# Minibinder variants against a BLUF domain-containing protein

The target was a BLUF domain-containing protein from the Erythrobacter/Porphyrobacter group.

Target sequence: MRRIIYQSLAAPDLDRVEMFRLVYLIRAANETRGLCGFMLRIDERIFQVLEGEALKLTAAFESIRRDPRHRQIEMIDDRPTERAAFAAWRMRFFDGRNIPRMFAQITEAAGGDVPHSVQNAILDFLGPDLIRPVTEAVATPALPLLTEAAPPLSPRPC

Starting binder sequence: MIAEEVLERLIDEGAEIELDEDDPVIVIIDPDGNEYRADRGITKEQVEEVKENGGDIFKVNLDSEIKPPKPDPKYKYLDEDGELIQ

In silico complex, binder last:
């Protein structure tokens, strides 16, 4: 069994309504091919995790590469795994509007043990500013607080 | 199916959007926790077509006439304008 992680850019005409239609078609395809995983979309940026048997996963990815509804496909990770971490999901969709809830649901789906490669890939995709739970105008001028190497800025922009 | 502008407004007002795992509908949860469903413009027949052709989403006829979903009486549904369907 393998897990792949990739990112891409949605085509300009793939709006939210068309994205939801596509997700249901993908779920049916994944059920047929024995694949599981999830998708996160923020604006035009798409992040996807797929898990399954190696030959089925390769075939699905070749179809994905040819899909005109996205472009600039970049493989982030491709590794063997003993079992699917996200077996409950044929294709769970996240729109990135509630990042803390997304992490909670991903963690629950993985049985409390999210693979480190998946967790790191999500954090890299989001970046430090998107992983804060709230925006607060008072809390985030873009200024460095001091001259030291800093952890992420404090939460709550607006 | 719900219009994009209506969905965007509901989200801006604090609604959360989930895709139902089994039925091709979206689930809209308002800030008070009330749950509503809206049609996506894809049918169970189109989903079955993907399964019957081995998972090829490019062979599904998306131009066919879209039938309204048959409402399940235990759920509340929104129309394309975001109004409750009775």
């Amino acid at each position: 069994m393998r897990r792949i992680i990739y990112q891409s850019l949605a085509a300009p005409d793939l709006d939210r309504v068309e994205m939801f239609r596509l997700v249901y078609l993908i779920r049916a395809a994944n059920e047929t091919r024995g694949l599981c995983g999830f998708m996160l979309r923020i604006d035009e940026r798409i992040f996807q995790v797929l898990e399954g048997e190696a030959l089925k996963l390769t075939a699905a990815f070749e179809s994905i590469r040819r899909d005109p509804r996205h472009r600039q496909i970049e493989m982030i990770d491709d590794r063997p795994t003993e079992r699917a971490a996200f077996a409950a999901w044929r294709m769970r969709f996240f729109d990135g509007r509630n990042i803390p809830r997304m992490f909670a649901q991903i963690t629950e789906a993985a049985g409390g043990d999210v693979p480190h490669s998946v967790q790191n890939a999500i954090l890299d995709f989001l970046g430090p500013d998107l992983i804060r739970p709230v925006t607060e105008a008072v809390a985030t001028p873009a200024l460095p607080l001091l001259t030291e190497a800093a952890p992420p800025l404090s939460p709550r922009p607006c | 199916m719900i219009a994009e502008e209506v969905l965007e407004r509901l989200i801006d007002e604090g609604a959360e959007i989930e895709l139902d795992e089994d039925d091709p509908v979206i689930v809209i949860i308002d800030p008070d926790g009330n749950e509503y469903r809206a049609d996506r413009g894809i049918t169970k027949e189109q989903v079955e077509e993907v399964k019957e052709n081995g998972g090829d989403i490019f062979k599904v006829n998306l131009d066919s006439e879209i039938k309204p979903p048959k409402p399940d009486p235990k759920y509340k549904y929104l129309d394309e304008d975001g109004e409750l369907i009775q």

All structures and changes in binding described here were predicted by a computational model, and none was measured.

## Around the target's Pro68, Arg16 and Phe20

Under F58Y, the predicted interface became weaker than that of the starting design. The binder's Phe58, in a loop, had rested against the target's Asp67 and Pro68. Tyrosine added only a hydroxyl to the ring, yet the variant could not be placed reliably on the target, so there were no new contacts to explain the loss. Phe58 was kept.

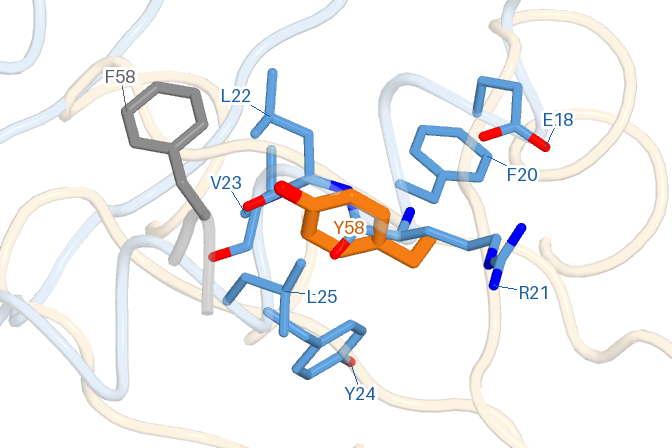
F58Y laid onto the earlier design's pose, with the old side chain in gray, the new one in orange and target residues, including Phe20, Arg21 and Tyr24, in blue. The close-ups each come from a single predicted structure, whose polar contacts are dashed; the text counts only contacts that most of the models share.

The substitution I11Y, in the binder's first helix, diminished predicted binding. Ile11 had lain against the target's Arg16 and Arg97, whose long side chains offer nonpolar surface beneath their charged tips. The tyrosine variant had no dependable bound arrangement. Its larger ring may have fitted poorly between the arginines, and it was not carried forward.

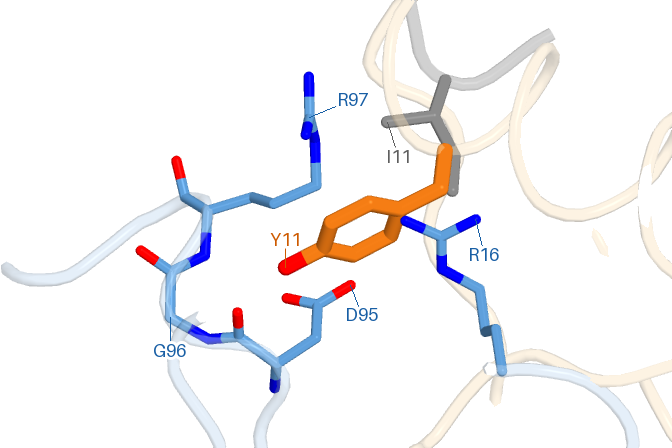
I11Y overlaid on the earlier pose, with the target's Arg16, Asp95, Gly96 and Arg97.

Binding was modelled for G41D, which hurt it. The binder's Gly41, a loop residue, had made a backbone hydrogen bond to the target's Arg21. An aspartate could in principle pair with that arginine, but the variant's position on the target was uncertain. Glycine allows backbone angles that other residues resist, and the loop may have needed that freedom. Gly41 stayed.

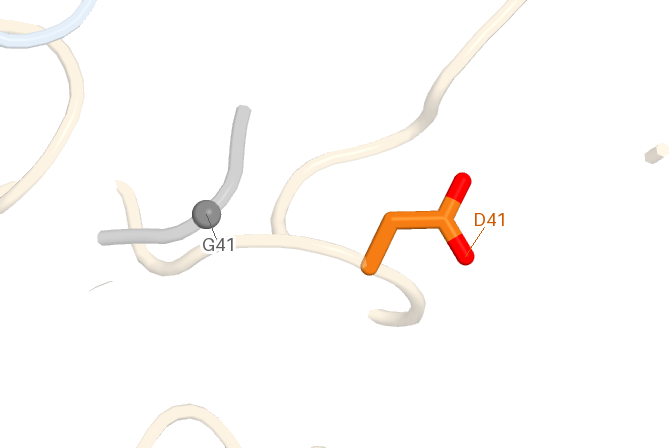
G41D overlaid on the earlier pose, with no target residue near enough to be drawn.

With I26L, in the binder's second strand, the computed interface weakened. Ile26 had touched the ring of the target's Phe20, whereas the leucine variant gave no trustworthy complex. The two side chains are equal in size, but isoleucine branches nearer the backbone and generally suits strands better, so shape may have mattered. Isoleucine was retained.

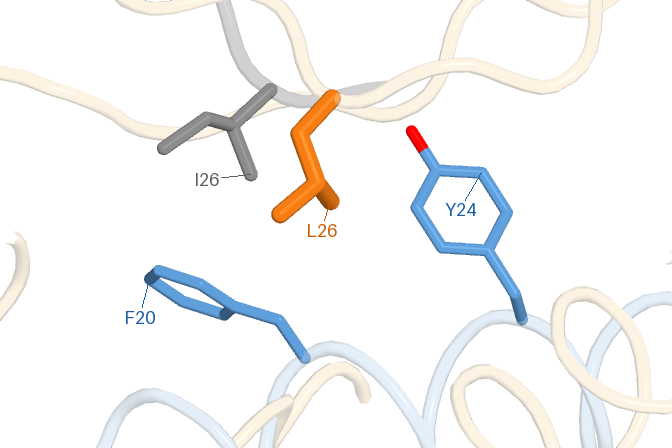
I26L overlaid on the earlier pose, beside the target's Phe20 and Tyr24.

K76Y was examined next, and it reduced predicted binding. Lys76, in the binder's fourth strand, had made no lasting contact with the target, and the placement of the tyrosine variant was unreliable. The contacts did not explain this result. The starting sequence remained the best design so far.

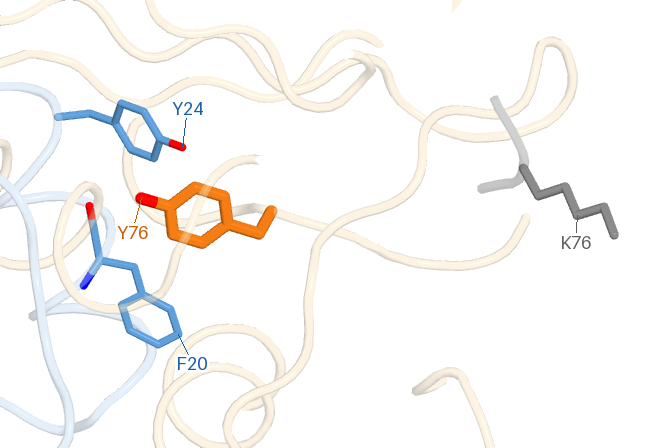
K76Y overlaid on the earlier pose, with the target's Phe20 and Tyr24.

## The target's Tyr24 helix and Arg101

Binding was computed for D23N, which helped it. The binder's loop residue 23 made a backbone hydrogen bond to the target's Tyr24 both before and after, so the contacts offered no direct explanation. Removing a charge from the binder's acidic run, Asp20 to Asp23, may have eased repulsion within the loop as it then stood. This variant became the best design so far.

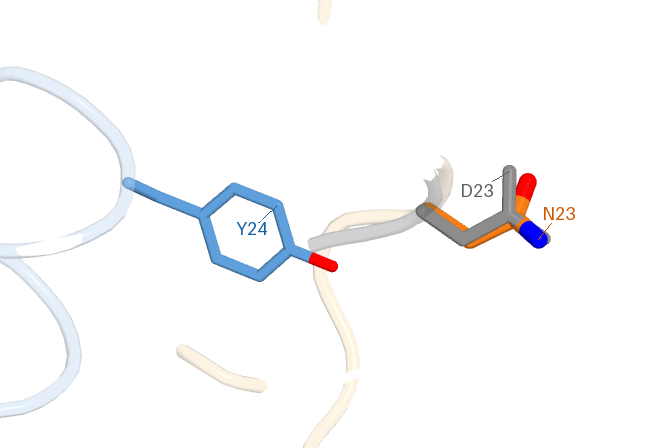
D23N beside the target's Tyr24.

Under V50F, the predicted interface became much weaker than that of the D23N design. Val50, in the binder's second helix, had sat against the target's Ala28 and Ala29. With phenylalanine, no credible bound structure emerged. Alanines let a partner approach a helix closely, and the rigid ring was probably too bulky for such a fit. The substitution was dropped.

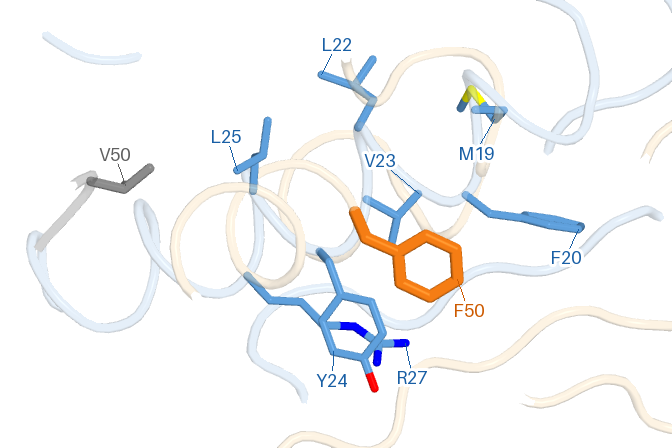
V50F overlaid on the earlier pose, with target residues including Val23, Tyr24, Leu25 and Arg27.

E16L, in the binder's first strand, sharply diminished modelled binding. Glu16 had formed a salt bridge with the target's Arg101, which leucine cannot make. However, the variant could not be positioned with any certainty, so it was unclear whether the missing bridge caused the decline. Glu16 was kept.

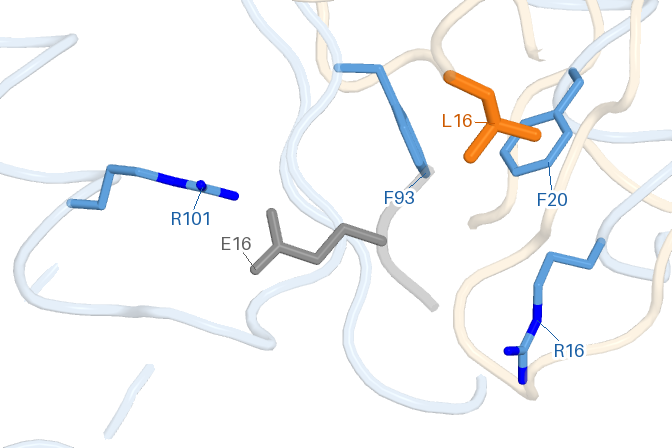
E16L overlaid on the earlier pose, with the target's Arg16, Phe20, Phe93 and Arg101.

Evaluation of D20M showed that it hurt predicted binding badly. The backbone of the binder's Asp20 had hydrogen-bonded to the target's Tyr24 and Arg27, and the methionine variant had no well-defined binding mode. Aspartate side chains often brace turns, so this one may have held its loop in shape for those bonds. It was left in place.

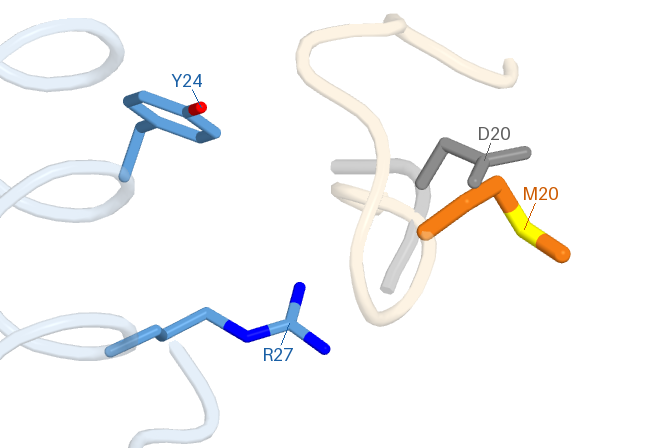
D20M with the target's Tyr24 and Arg27.

With R40L, the predicted interface became much stronger. The binder's Arg40, in a loop, had lain across the target's Phe20, Arg21 and Tyr24, with its positive charge close to that of the target's Arg27. Leu40 kept the same packing partners and added a backbone hydrogen bond to Arg21. The likely benefit was that leucine covered this aromatic patch without the charge repulsion.

Elsewhere, the binder's Val50 reached the target's Leu25, and its Asp56 gained a hydrogen bond to the target's Ser63 and a salt bridge with Arg66. The bridge from the binder's Glu21 to the target's Arg27 was lost. R40L joined D23N in the best design so far.

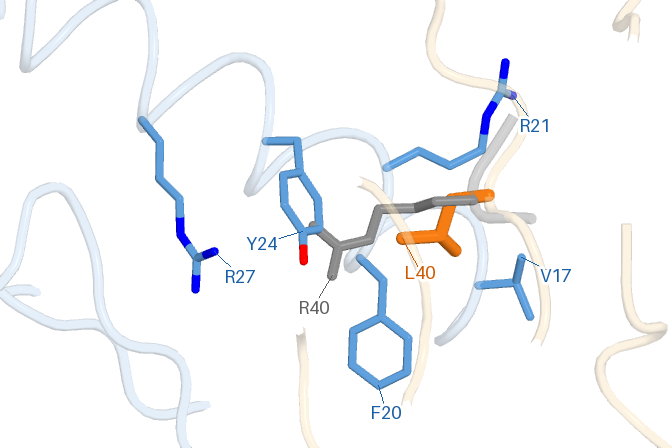
R40L among the target's Val17, Phe20, Arg21, Tyr24 and Arg27.

V50L was examined on this background, and predicted binding was essentially unaffected. Like valine, the binder's Leu50 met the target's Leu25, Ala28 and Ala29. The binder's Ile42 and Ile57 gained packing against the target's Tyr24 and Ala29, respectively, while other contacts lapsed, including the bridge from the binder's Glu16 to the target's Arg101. The site seemed to accept a slightly larger aliphatic side chain without rewarding it, and Val50 stayed.

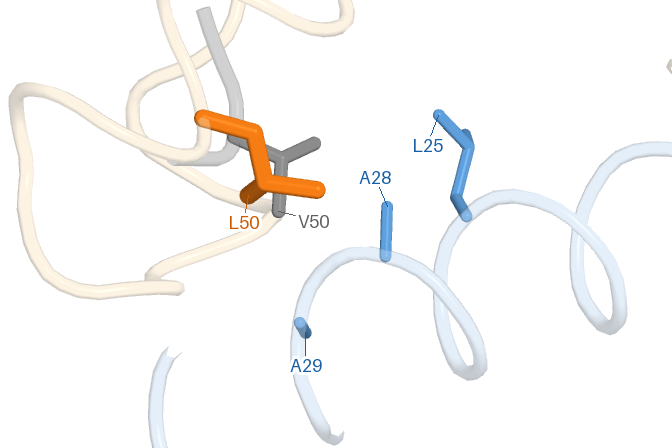
V50L against the target's Leu25, Ala28 and Ala29.

Binding was modelled for E16W, which neither helped nor hurt it appreciably. The binder's Trp16 exchanged the salt bridge with the target's Arg101 for packing against Asn98 and Arg101. The binder's Glu21 and Asp22 picked up polar contacts with the target's Arg90, while its Asp56 lost the bridge to the target's Arg66. Glutamate thus appeared dispensable at position 16, at least with Leu40 present, but tryptophan brought no advantage and was not adopted.

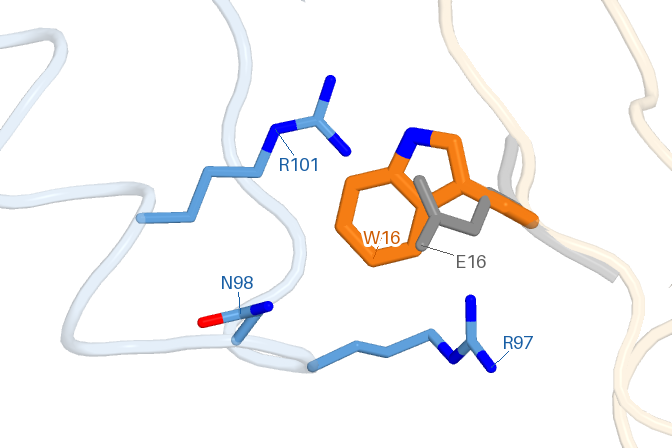
E16W near the target's Arg97, Asn98 and Arg101.

## The binder's loops and the flanks of the interface

Under F58Y, now made in the design carrying D23N and R40L, the predicted interface became stronger. The binder's Phe58 had contacted the target's Asp67 and Pro68, whereas Tyr58 lay against Ser63, Arg66 and Asp67. The binder's Asp56 switched its salt bridge from the target's Arg66 to Arg33, and its Ile57 gained contact with the target's Ala29.

A hydroxyl-bearing ring plausibly suited these polar neighbours. Since the same substitution had fared worse in the starting design, its value apparently depended on the changes made in between. Tyr58 was carried forward.

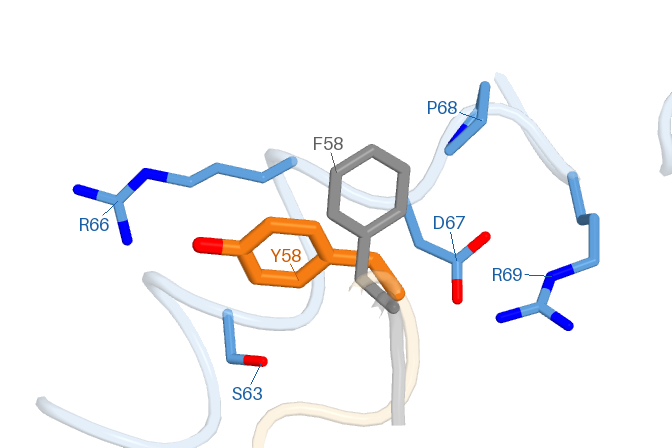
F58Y with the target's Ser63, Arg66, Asp67, Pro68 and Arg69.

D22Y, N23D and I66V were examined together, and they enhanced predicted binding. All three lay in binder loops. Asp22 had only grazed the target's Tyr24 and Arg90, and Tyr22 made similarly faint contact with Tyr24. Residue 23 kept its backbone hydrogen bond to the target's Tyr24. Ile66 had brushed the target's Arg21, while Val66 had no persistent partner.

These contacts did not account for the gain, and no single substitution could be credited. Although the variant undid D23N, it also removed the neighbouring acid, which was compatible with the loop preferring less negative charge than it had at the start. It became the best design so far.

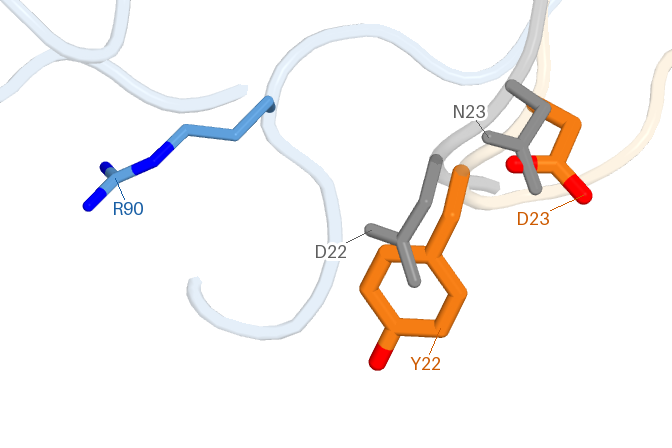
D22Y and N23D with the target's Arg90.

Binding was computed for E16V, which left it about the same. By this stage the binder's Glu16 only skimmed the target's Arg101, and Val16 made no consistent contact. The salt bridge between the binder's Glu4 and the target's Arg16 also disappeared. Position 16 again looked tolerant, suggesting that the earlier steep decline was particular to leucine or to that background. Valine was not adopted.

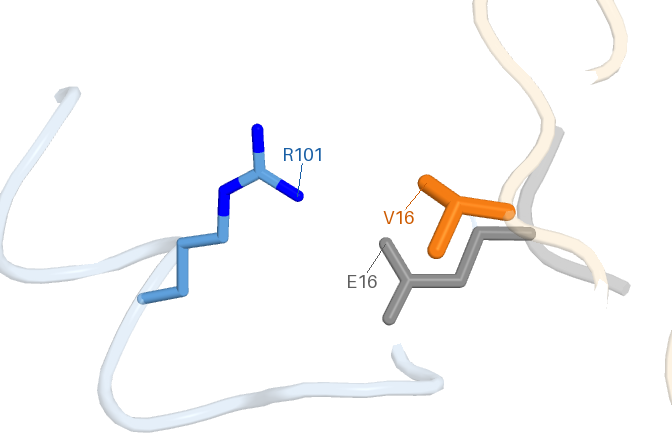
E16V near the target's Arg101.

With E4W, I26M and G55W combined, the predicted interface became weaker. Glu4, in the binder's first helix, had formed a salt bridge with the target's Arg16 and hydrogen bonds to the backbone of Arg16 and Val17, despite the like charge of the target's Asp15 nearby. Trp4 merely packed against Asp15 and Val17. The binder's Met26 touched the target's Phe20, as isoleucine had.

The binder's Trp55 gave up glycine's backbone hydrogen bond to the target's Arg33. Instead it lodged among the target's Ile26, Ala29, Asn30, Leu50, Ala60 and Ile64, with a hydrogen bond to Asn30. Meanwhile the binder's Asp20 and Asp23 lost backbone bonds to the target's Tyr24, and its Glu21 lost one to the target's Arg27, although its Tyr22 gained one to Tyr24. The lost polar contacts may have outweighed the added packing, but the effects of the three substitutions could not be separated. None was kept.

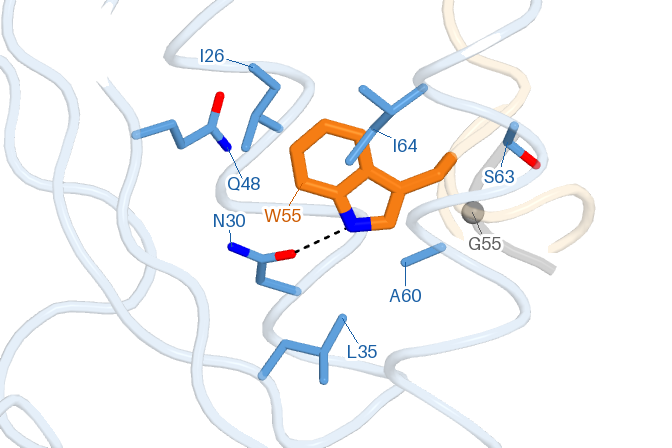
G55W among target residues including Ile26, Asn30, Ala60 and Ile64.

## The whole interface

The best design overall carried D22Y, R40L, F58Y and I66V, with position 23 back at aspartate. Its complex was predicted with confidence, and its expected binding was far better than that of the start.

Final binder sequence: MIAEEVLERLIDEGAEIELDEYDPVIVIIDPDGNEYRADLGITKEQVEEVKENGGDIYKVNLDSEVKPPKPDPKYKYLDEDGELIQ

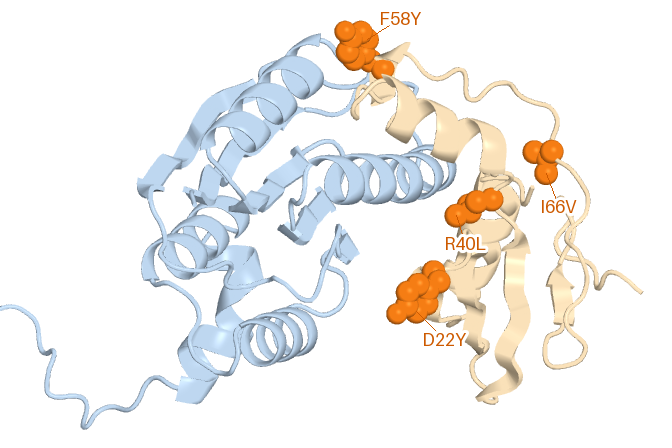
The final complex, with the target in pale blue, the binder in pale orange and the side chains that differ from the start as orange spheres.

The predictions favored nonpolar cover along the target helix that includes Phe20 through Ala29. The binder's Ile17, Leu19, Pro24, Ile26 and Leu40 gathered around the target's Phe20 and Tyr24, while its Val50, Ile57, Val60 and Leu62 covered the target's Leu25 and nearby alanines. The clearest preference was for leucine over arginine at binder position 40, near the target's Arg27. Position 50 suited valine or leucine, and position 58 suited tyrosine in the later background.

Around this core, the favored designs kept backbone hydrogen bonds from the binder's loop at residues 20 to 23 to the target's Tyr24 and Arg27. The final design also paired its Glu4, Glu18 and Asp56 with the target's Arg16, Arg92 and Arg33, respectively. Binder position 16 accepted tryptophan or valine in later designs, though leucine had fared very poorly earlier.

In the backgrounds tried, the predictions disfavored aromatic rings at binder positions 11, 50 and 76, as well as the replacements made for Asp20, Ile26 and Gly41. Added bulk was not reliably rewarded, even when it reached more of the target. Overall, they favored closely fitting aliphatic side chains on the target helix, intact loop hydrogen bonds and no positive charge beside the target's Arg27.